# Design review of a minibinder against an IS200/IS605 family transposase

The target was an IS200/IS605 family transposase from Flaviaesturariibacter, possibly a single domain of it.

Target sequence: MSTYTQLYYHIPFSVKYRQALLVDDWREELHRYDTGLIQGRGHKLLAINSVADHLHVLAGCKPRDPLPDLMRELKSNSSAWINARSFTARPFAWQEGYTAISVSPSAVGTVCGYIARQQEHHRTRSHREELIELLDAAGIAWKPEYLFTEPVE

Starting binder sequence: MAEKKYTLYKRSFKKDKWVELKSFGTKEEAKAYLEKKYGPKNVYEMPLPDPSKKKPIFLAGQPEDDPDYDPNIITPQYTLIVLSVEE

A model of the two together, with the target as the first chain:
């Protein structure tokens, strides 16, 4: 009995309000924690990396674990872990919602390389600019007022 | 003084299942096995997402001779290991 799937998702995770909270002191520990969550649910992590205000994942996912369930568990557990460790001066939260973009098998290597070089890419380019480029390349409609939650105070 | 059995399972992505590695009489023996197999600085014990779930989770640096190793991945790769306890 066989089911054959090859489903790759590129998933950026934005820190709420794009706060620069993901610092070098614990970034690698966060990457390992998320690897454990993703792979513990049966998915294969292909790449993970972050800069101060966001994190990227590329994963090969199994359809029996619905993407909304994976995203909810990944975001809730990682934020709870960050807050329990007191890594940040203010309570940590991810941006609500998620973006997931399918990646063809032929593009996996390119996206892995892109994720590996996040610090280089964001020397002169903002997360907002990057997200817009990703959405445009994927043919996903977006509106400026809905890209990021803004503080109301 | 119950005779507990501590069994390590490794995630195989290629086989889409957990593969038994080895059983031990104590958790400490299981951890020592992982450190010998993967290197003491390559084994990380993860906090459980829910402490009530009761299965310690470890990550270990993915060995190049493992079928799940992907030479095209240039960020760190990890294998996932779970410790199961039975009496």
């Amino acid at each position: 009995m066989s089911t054959y799937t090859q489903l790759y998702y590129h998933i950026p995770f934005s820190v709420k309000y794009r706060q620069a909270l993901l610092v070098d002191d614990w970034r690698e520990e966060l990457h390992r924690y998320d690897t454990g969550l993703i792979q513990g649910r049966g998915h294969k992590l292909l790449a993970i990396n972050s800069v101060a205000d966001h994190l990227h994942v590329l994963a090969g996912c199994k359809p029996r674990d619905p993407l909304p369930d994976l995203m909810r568990e990944l975001k809730s557990n990682s934020s709870a872990w960050i807050n329990a460790r007191s890594f940040t001066a203010r309570p940590f939260a991810w941006q609500e919602g998620y973006t997931a973009i399918s990646v063809s098998p032929s593009a996996v290597g390119t996206v892995c390389g892109y994720i590996a070089r996040q610090q280089e890419h964001h020397r002169t380019r903002s997360h907002r600019e990057e997200l817009i480029e990703l959405l445009d390349a994927a043919g996903i409609a977006w509106k400026p007022e809905y890209l990021f939650t803004e503080p109301v105070e | 003084m119950a005779e507990k059995k501590y069994t390590l399972y490794k995630r195989s992505f290629k086989k889409d299942k957990w593969v038994e590695l080895k059983s031990f009489g104590t958790k400490e023996e299981a951890k020592a096995y992982l450190e010998k197999k993967y290197g003491p600085k390559n084994v990380y014990e993860m906090p459980l997402p829910d402490p009530s779930k009761k299965k310690p989770i470890f990550l270990a640096g993915q060995p190049e001779d493992d079928p799940d190793y992907d030479p095209n991945i240039i960020t760190p790769q990890y294998t996932l290991i779970v410790l199961s306890v039975e009496e």

All structures and outcomes here were computed, with designs judged on their modelled interfaces, and none was measured in an experiment.

Candidate 1. The binder swaps I73V and L80I replaced loop residue Ile73, which lay against target Leu46, and strand residue Leu80, which lay against target Gln39. The score was essentially unchanged, so the starting design remained the baseline. Both new side chains kept those partners, suggesting that these sites tolerated modest changes in hydrophobic shape.

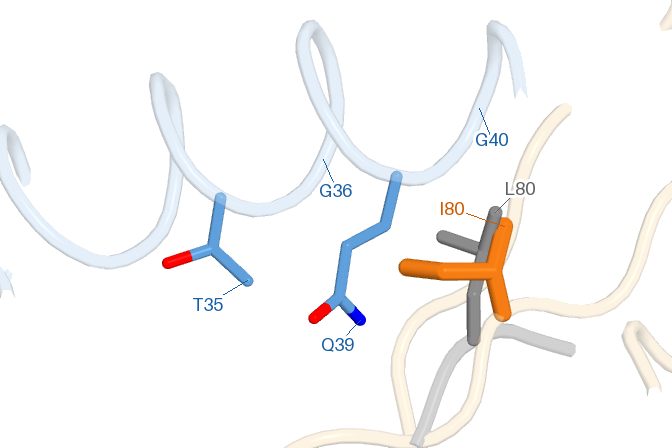
L80I near target Thr35, Gly36, Gln39 and Gly40, with the old side chain gray, the new one orange and target residues blue. These views use one predicted model apiece and draw its polar contacts as dashes; the discussion ignores those that don't recur across predictions.

Candidate 2. F13W and L59Y enlarged two binder side chains: Phe13, in a loop touching target His43 and Lys44, and Leu59, on a strand facing target helix residues Arg32 and Gly36. The candidate was far inferior by the score and was dropped. It could not be placed reliably on the target. Crowding by either ring was plausible, but there were no dependable contacts to show it.

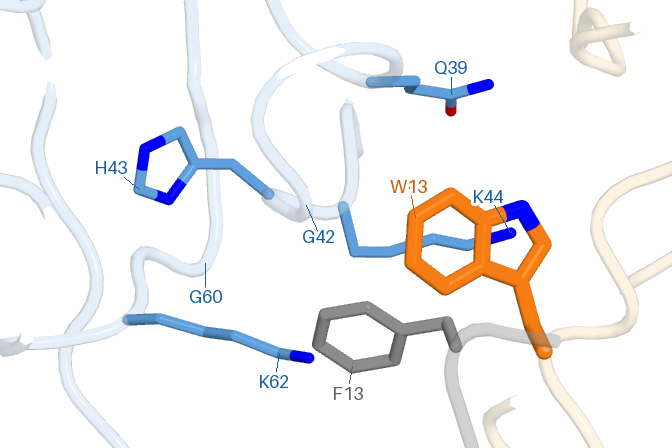
F13W beside target Gln39, Gly42, His43 and Lys44.

Candidate 3. L59H was paired with Q62M. Binder Leu59 had covered target Arg32 and Gly36, while loop residue Gln62 only grazed target Lys44. The pair was computed to be unfavorable and was not kept. His59 met target Thr35 instead, binder Tyr78 lost target Arg32, and Met62 stayed marginal. A polar ring probably fitted the helix surface less well than leucine, though its effect was not isolated.

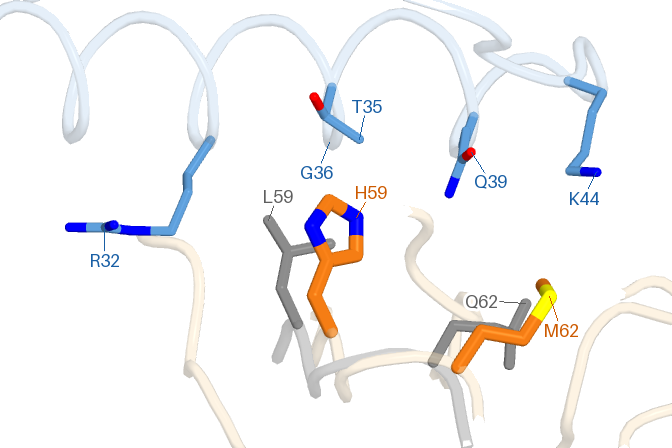
L59H and Q62M with target Arg32, Thr35, Gly36, Gln39 and Lys44.

Candidate 4. I74V shortened a binder loop residue that rested on target Ala116. By the score, the candidate was level with the baseline, which stood. Valine, one carbon smaller, hardly reached the alanine, so this contact appeared to contribute little.

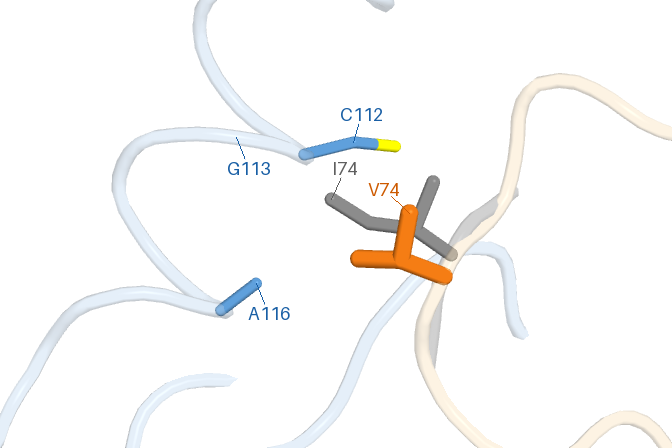
I74V near target Cys112, Gly113 and Ala116.

Candidate 5. Y44F removed the hydroxyl from binder Tyr44, a strand residue against target Arg32, and P49V replaced a loop proline touching target Leu37. The swaps were computed to be neutral and were left behind. Phe44 kept the arginine contact, suggesting that the hydroxyl was dispensable, while Val49 found alternative packing on target Ala80 and Trp81.

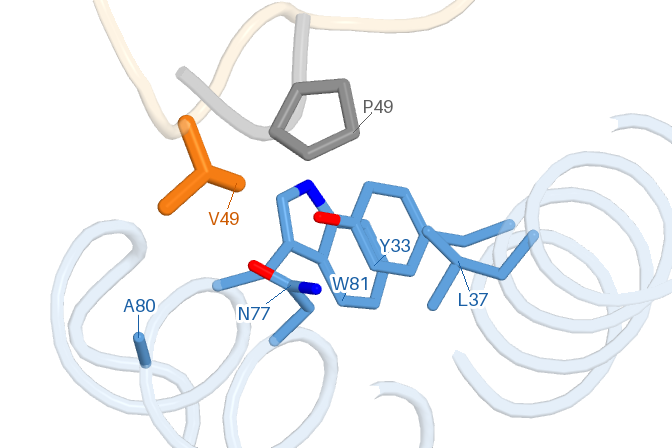
P49V among target Tyr33, Leu37, Asn77, Ala80 and Trp81.

Candidate 6. L59F and L80P altered two binder strands, where Leu59 met target Arg32 and Gly36 and Leu80 met target Gln39. This combination was inferior by the score, and the baseline held. Both replacements kept their partners and a few contacts appeared elsewhere, so the contacts did not explain the decline.

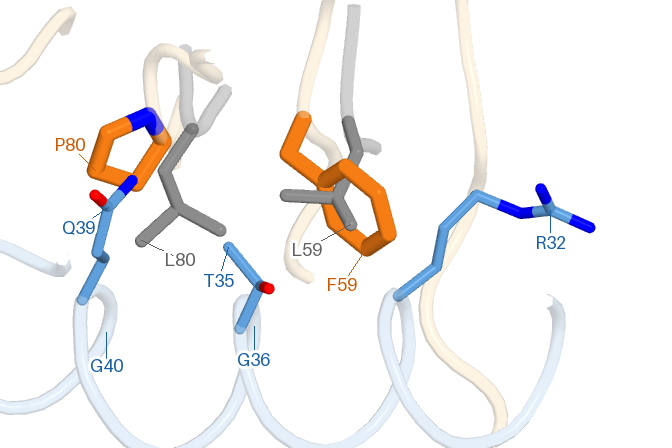
L59F and L80P facing target Arg32, Thr35, Gly36, Gln39 and Gly40.

Candidate 7. Y78N replaced a binder strand tyrosine that lay on target Arg32 and Thr35 and made a backbone hydrogen bond with target Gln39. The swap was computed to be unfavorable and was discarded. Asn78 made backbone hydrogen bonds with target Gln39 and Lys44 but lost the packing. Since this was the only swap, the ring's broad cover of the helix seemed worth more than the added polar contact.

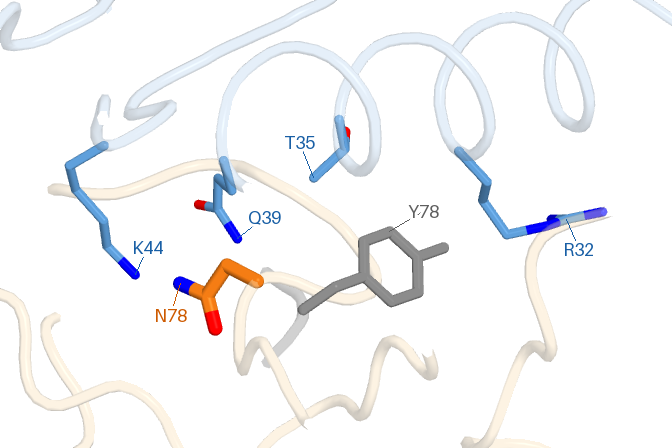
Y78N with target Arg32, Thr35, Gln39 and Lys44.

Candidate 8. E87Q removed the side-chain charge of the binder's C-terminal residue, which had no consistent target partner. The score hardly moved, and the swap was not adopted. Gln87 also stayed clear of the target, which probably explained the indifference.

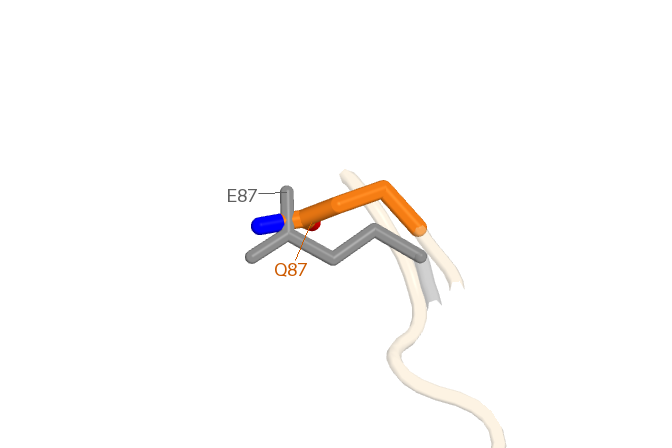
E87Q, with no target residue close enough to be drawn.

Candidate 9. Y44Q and L59D put polar side chains on two binder strands. Tyr44 and Leu59 had both touched target Arg32, and Leu59 also touched target Gly36. The result was inferior by the score and was set aside. Gln44 still met the arginine, and Asp59 formed a salt bridge with it but lost the glycine contact. An exposed ion pair may have been poor compensation for hydrophobic cover, although either swap could have been responsible.

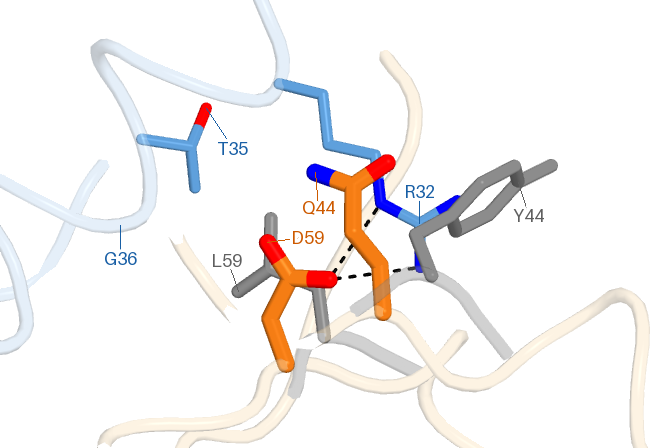
L59D and Y44Q around target Arg32, Thr35 and Gly36.

Candidate 10. Q62M and L80P were combined, replacing binder Gln62 at the fringe of target Lys44 and binder Leu80 against target Gln39. The candidate was superior by the score and became the baseline. Met62 remained peripheral, and Pro80 kept the glutamine contact. Binder Arg11, Asp16 and Trp18 gained packing on target Gly42, Lys62 and Gly40, respectively, while binder Ile74 and Thr75 left target Ala116. The binder may have settled closer to the helix end, but neither swap could be credited alone. Both had appeared in inferior candidates that also replaced Leu59, which cast suspicion on those replacements.

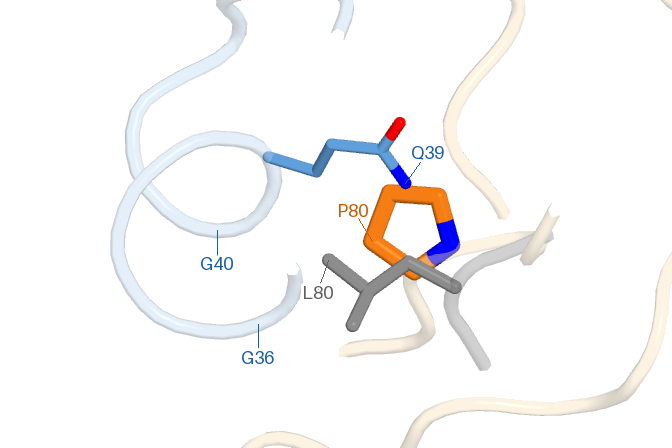
L80P beside target Gly36, Gln39 and Gly40.

Candidate 11. K55R and V82I were conservative swaps in a binder loop and strand, at residues without a regular target contact. They were computed to make no real difference, and the baseline stayed. Arg55 found no partner and Ile82 only brushed target Gly40, apparently too little to matter.

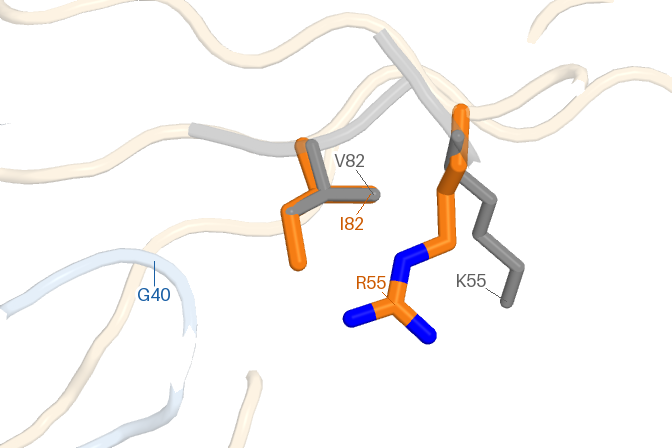
K55R and V82I, with target Gly40.

Candidate 12. R11W was combined with L59F. Binder strand residue Arg11 had lain against target Gly42 and hydrogen-bonded to its backbone, despite the like charge of nearby target Arg64; binder Leu59 covered target Arg32 and Gly36. The pair was computed to be strongly unfavorable and was rejected. Phe59 kept its partners, but Trp11 touched the glycine without the hydrogen bond. Binder Phe13, Asp16 and Trp18 also lost packing on target His43, Lys62 and Gly40, respectively, suggesting that one or both rings had disturbed this patch.

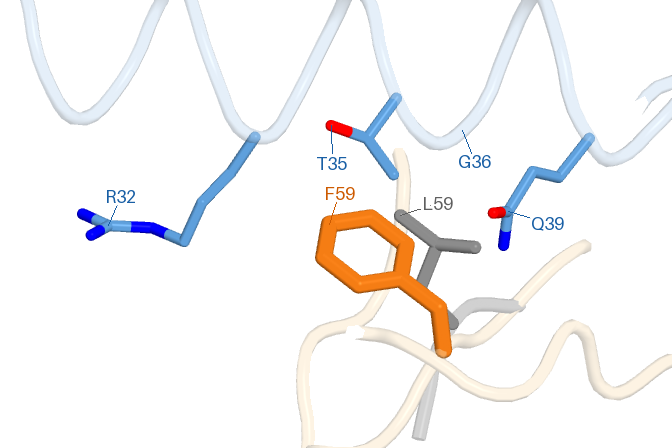
L59F facing target Arg32, Thr35, Gly36 and Gln39.

Candidate 13. P47N and K54Y changed two binder loop residues: Pro47, against target Tyr33, and Lys54, in a salt bridge with target Glu73. The candidate tied with the baseline by the score and was not retained. Asn47 only skimmed target Tyr33 and Trp81, while Tyr54 hydrogen-bonded to target Glu73 and Asn77. The swaps may have offset each other, or both may have mattered little.

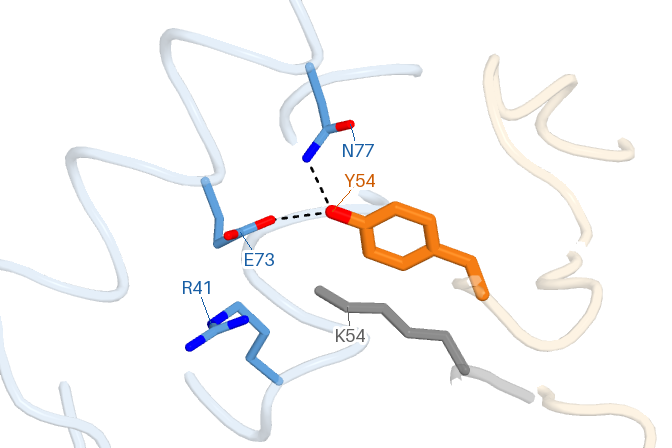
K54Y near target Arg41, Glu73 and Asn77.

Candidate 14. M46V shortened a binder loop residue that by then spanned target Tyr33, Gly36 and Leu37. This single swap was computed to be favorable and was carried into the baseline. Val46 kept the tyrosine and glycine contacts and gave up the leucine, while neighboring binder Pro47 gained target Trp81. A compact, less flexible side chain probably let the loop sit more snugly against the helix.

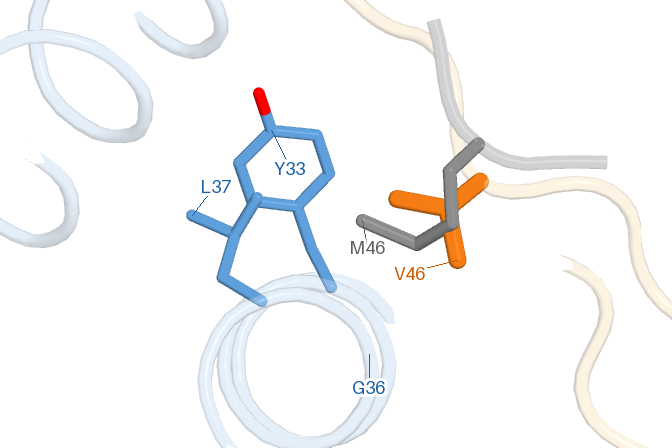
M46V against target Tyr33, Gly36 and Leu37.

Candidate 15. F13H and I73L replaced binder Phe13, which touched target Gln39, His43 and Lys44, and binder Ile73, which touched target Leu46. The score showed no meaningful change, so neither was kept. His13 retained only the lysine, Leu73 kept its partner, and binder Ile74 and Thr75 picked up target Ala116 and Ala47. Those gains may have balanced the losses, or a flat ring of similar size may have sufficed at position 13.

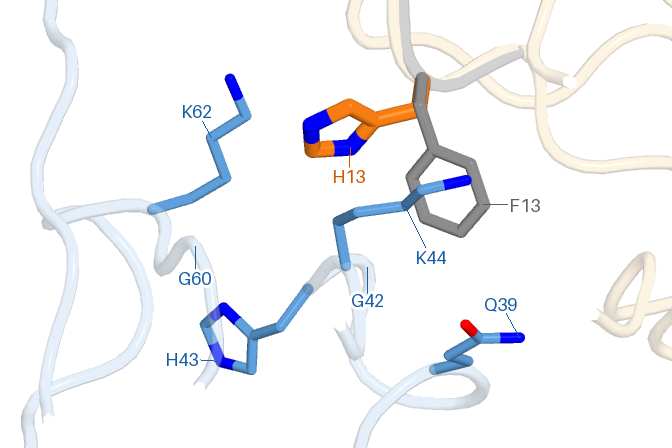
F13H beside target Gln39, Gly42, His43 and Lys44.

Candidate 16. K54Y was paired with A60M. Binder Lys54 had formed a salt bridge with target Glu73, while strand residue Ala60 had no lasting target contact. The candidate proved superior by the score, and both swaps entered the baseline. Tyr54 hydrogen-bonded to target Glu73 and Asn77, Met60 found no partner, and binder Pro49 lost target Asn77. The same tyrosine bonds had accompanied no gain in candidate 13, so an indirect effect of Met60 on the binder's fold was also possible.

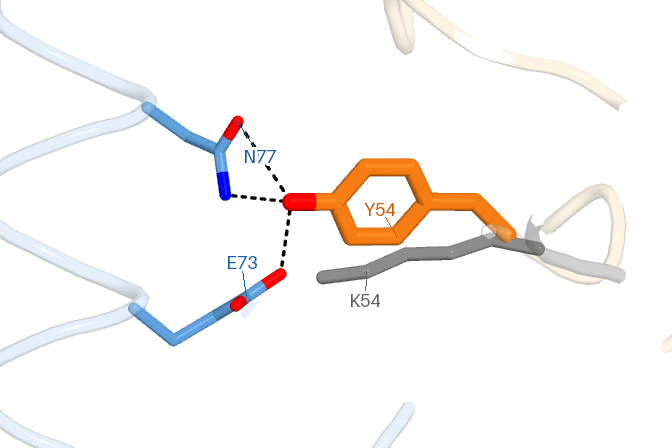
K54Y with target Glu73 and Asn77.

Candidate 17. F13L and L59F exchanged ring and branched side chains at two binder sites. Phe13 had lain on target Gln39, His43 and Lys44, and Leu59 now lay on target Thr35 and Gly36. By the score the candidate was far inferior, leaving the baseline in place. The binder shifted: Leu13 lost the histidine, Phe59 had no stable partner, and binder Arg11 left target Gly42 for the backbone of target Gln39. A ring at position 59 may have fitted poorly over the helix, with the loss of the Phe13 ring possibly adding to the cost.

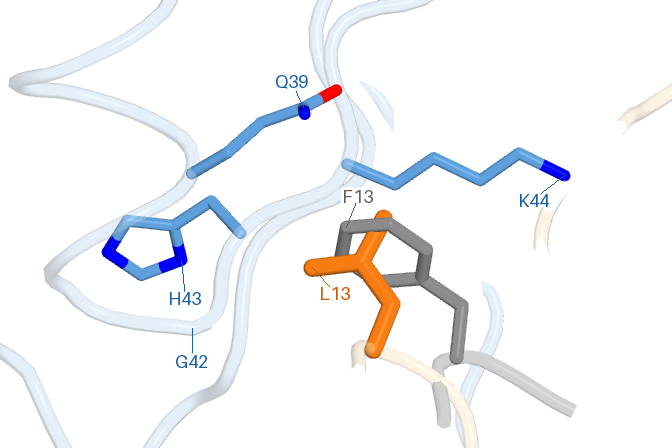
F13L near target Gln39, Gly42, His43 and Lys44.

Candidate 18. R11W and Y54K replaced binder Arg11, which hydrogen-bonded to the backbone of target Gly42, and binder Tyr54, which hydrogen-bonded to target Glu73 and Asn77. The swaps were computed to be highly unfavorable and were dropped. Trp11 again touched the glycine without bonding to it. Lys54 regained the salt bridge with target Glu73 but sat near positively charged target Arg41. As in candidate 12, losing the arginine's hydrogen bond was a likely cause.

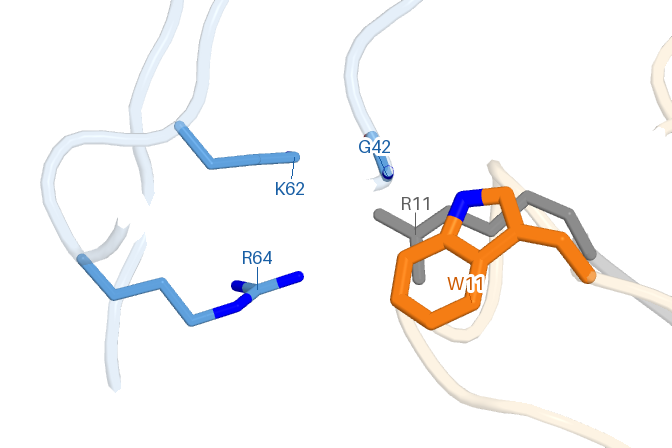
R11W with target Gly42, Lys62 and Arg64.

Candidate 19. K5R and Y54K changed binder Lys5, a strand residue with no regular target partner, and binder Tyr54, bonded to target Glu73 and Asn77. The candidate was comparable to the baseline by the score and did not replace it. Arg5 stayed off the target, while Lys54 made a salt bridge with the glutamate and a hydrogen bond with the asparagine. Lysine therefore seemed an adequate substitute, which pointed to R11W as the main liability in candidate 18 and weakened the case for crediting Tyr54 in candidate 16.

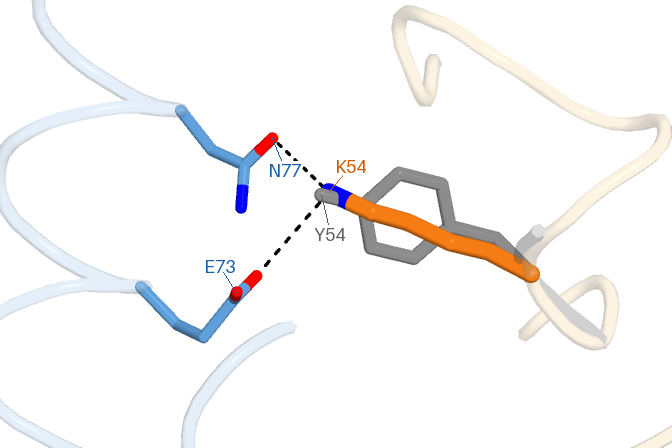
Y54K beside target Glu73 and Asn77.

The best design was candidate 16, carrying M46V, K54Y, A60M, Q62M and L80P. It was far superior to the start by the score, and its interface was predicted with confidence.

Final binder sequence: MAEKKYTLYKRSFKKDKWVELKSFGTKEEAKAYLEKKYGPKNVYEVPLPDPSKYKPIFLMGMPEDDPDYDPNIITPQYTPIVLSVEE

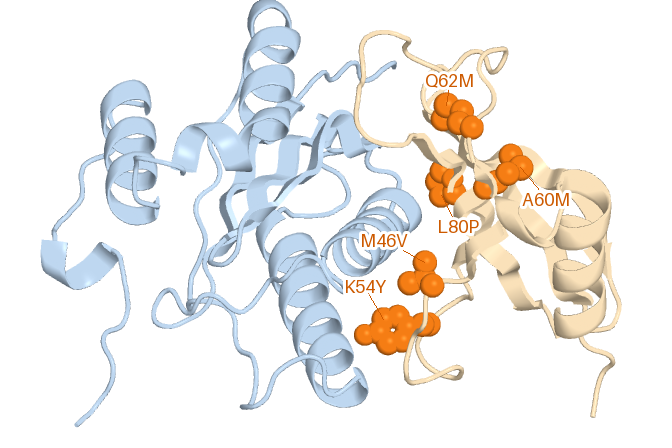
The whole final complex, with the target pale blue, the binder pale orange and side chains that differ from the start as orange spheres.

The predictions favored close, mostly nonpolar cover of the target helix from Arg32 to Gly40. The clearest evidence supported a broad ring at binder position 78, over target Arg32 and Thr35, and a compact valine at position 46, over target Tyr33 and Gly36. Binder Leu59 also appeared important: every candidate replacing it was inferior, although each carried a second swap. Binder Pro80 suited target Gln39 in the company of Met62 and Leu59.

Just beyond the helix, the models favored binder Arg11 bonding to the backbone of target Gly42, a phenylalanine or histidine ring at binder position 13 against target Lys44, and binder Asp16, never varied, paired with target Arg64. At the edges, tyrosine or lysine at binder position 54 could serve target Glu73 and Asn77, and isoleucine, valine or leucine at position 73 could cover target Leu46.

The computed results argued against aromatic or charged replacements for binder Leu59, tryptophan at position 11 and asparagine at position 78. They gave little reason to pursue target Ala116, or to trade packing on the central helix for an extra polar contact.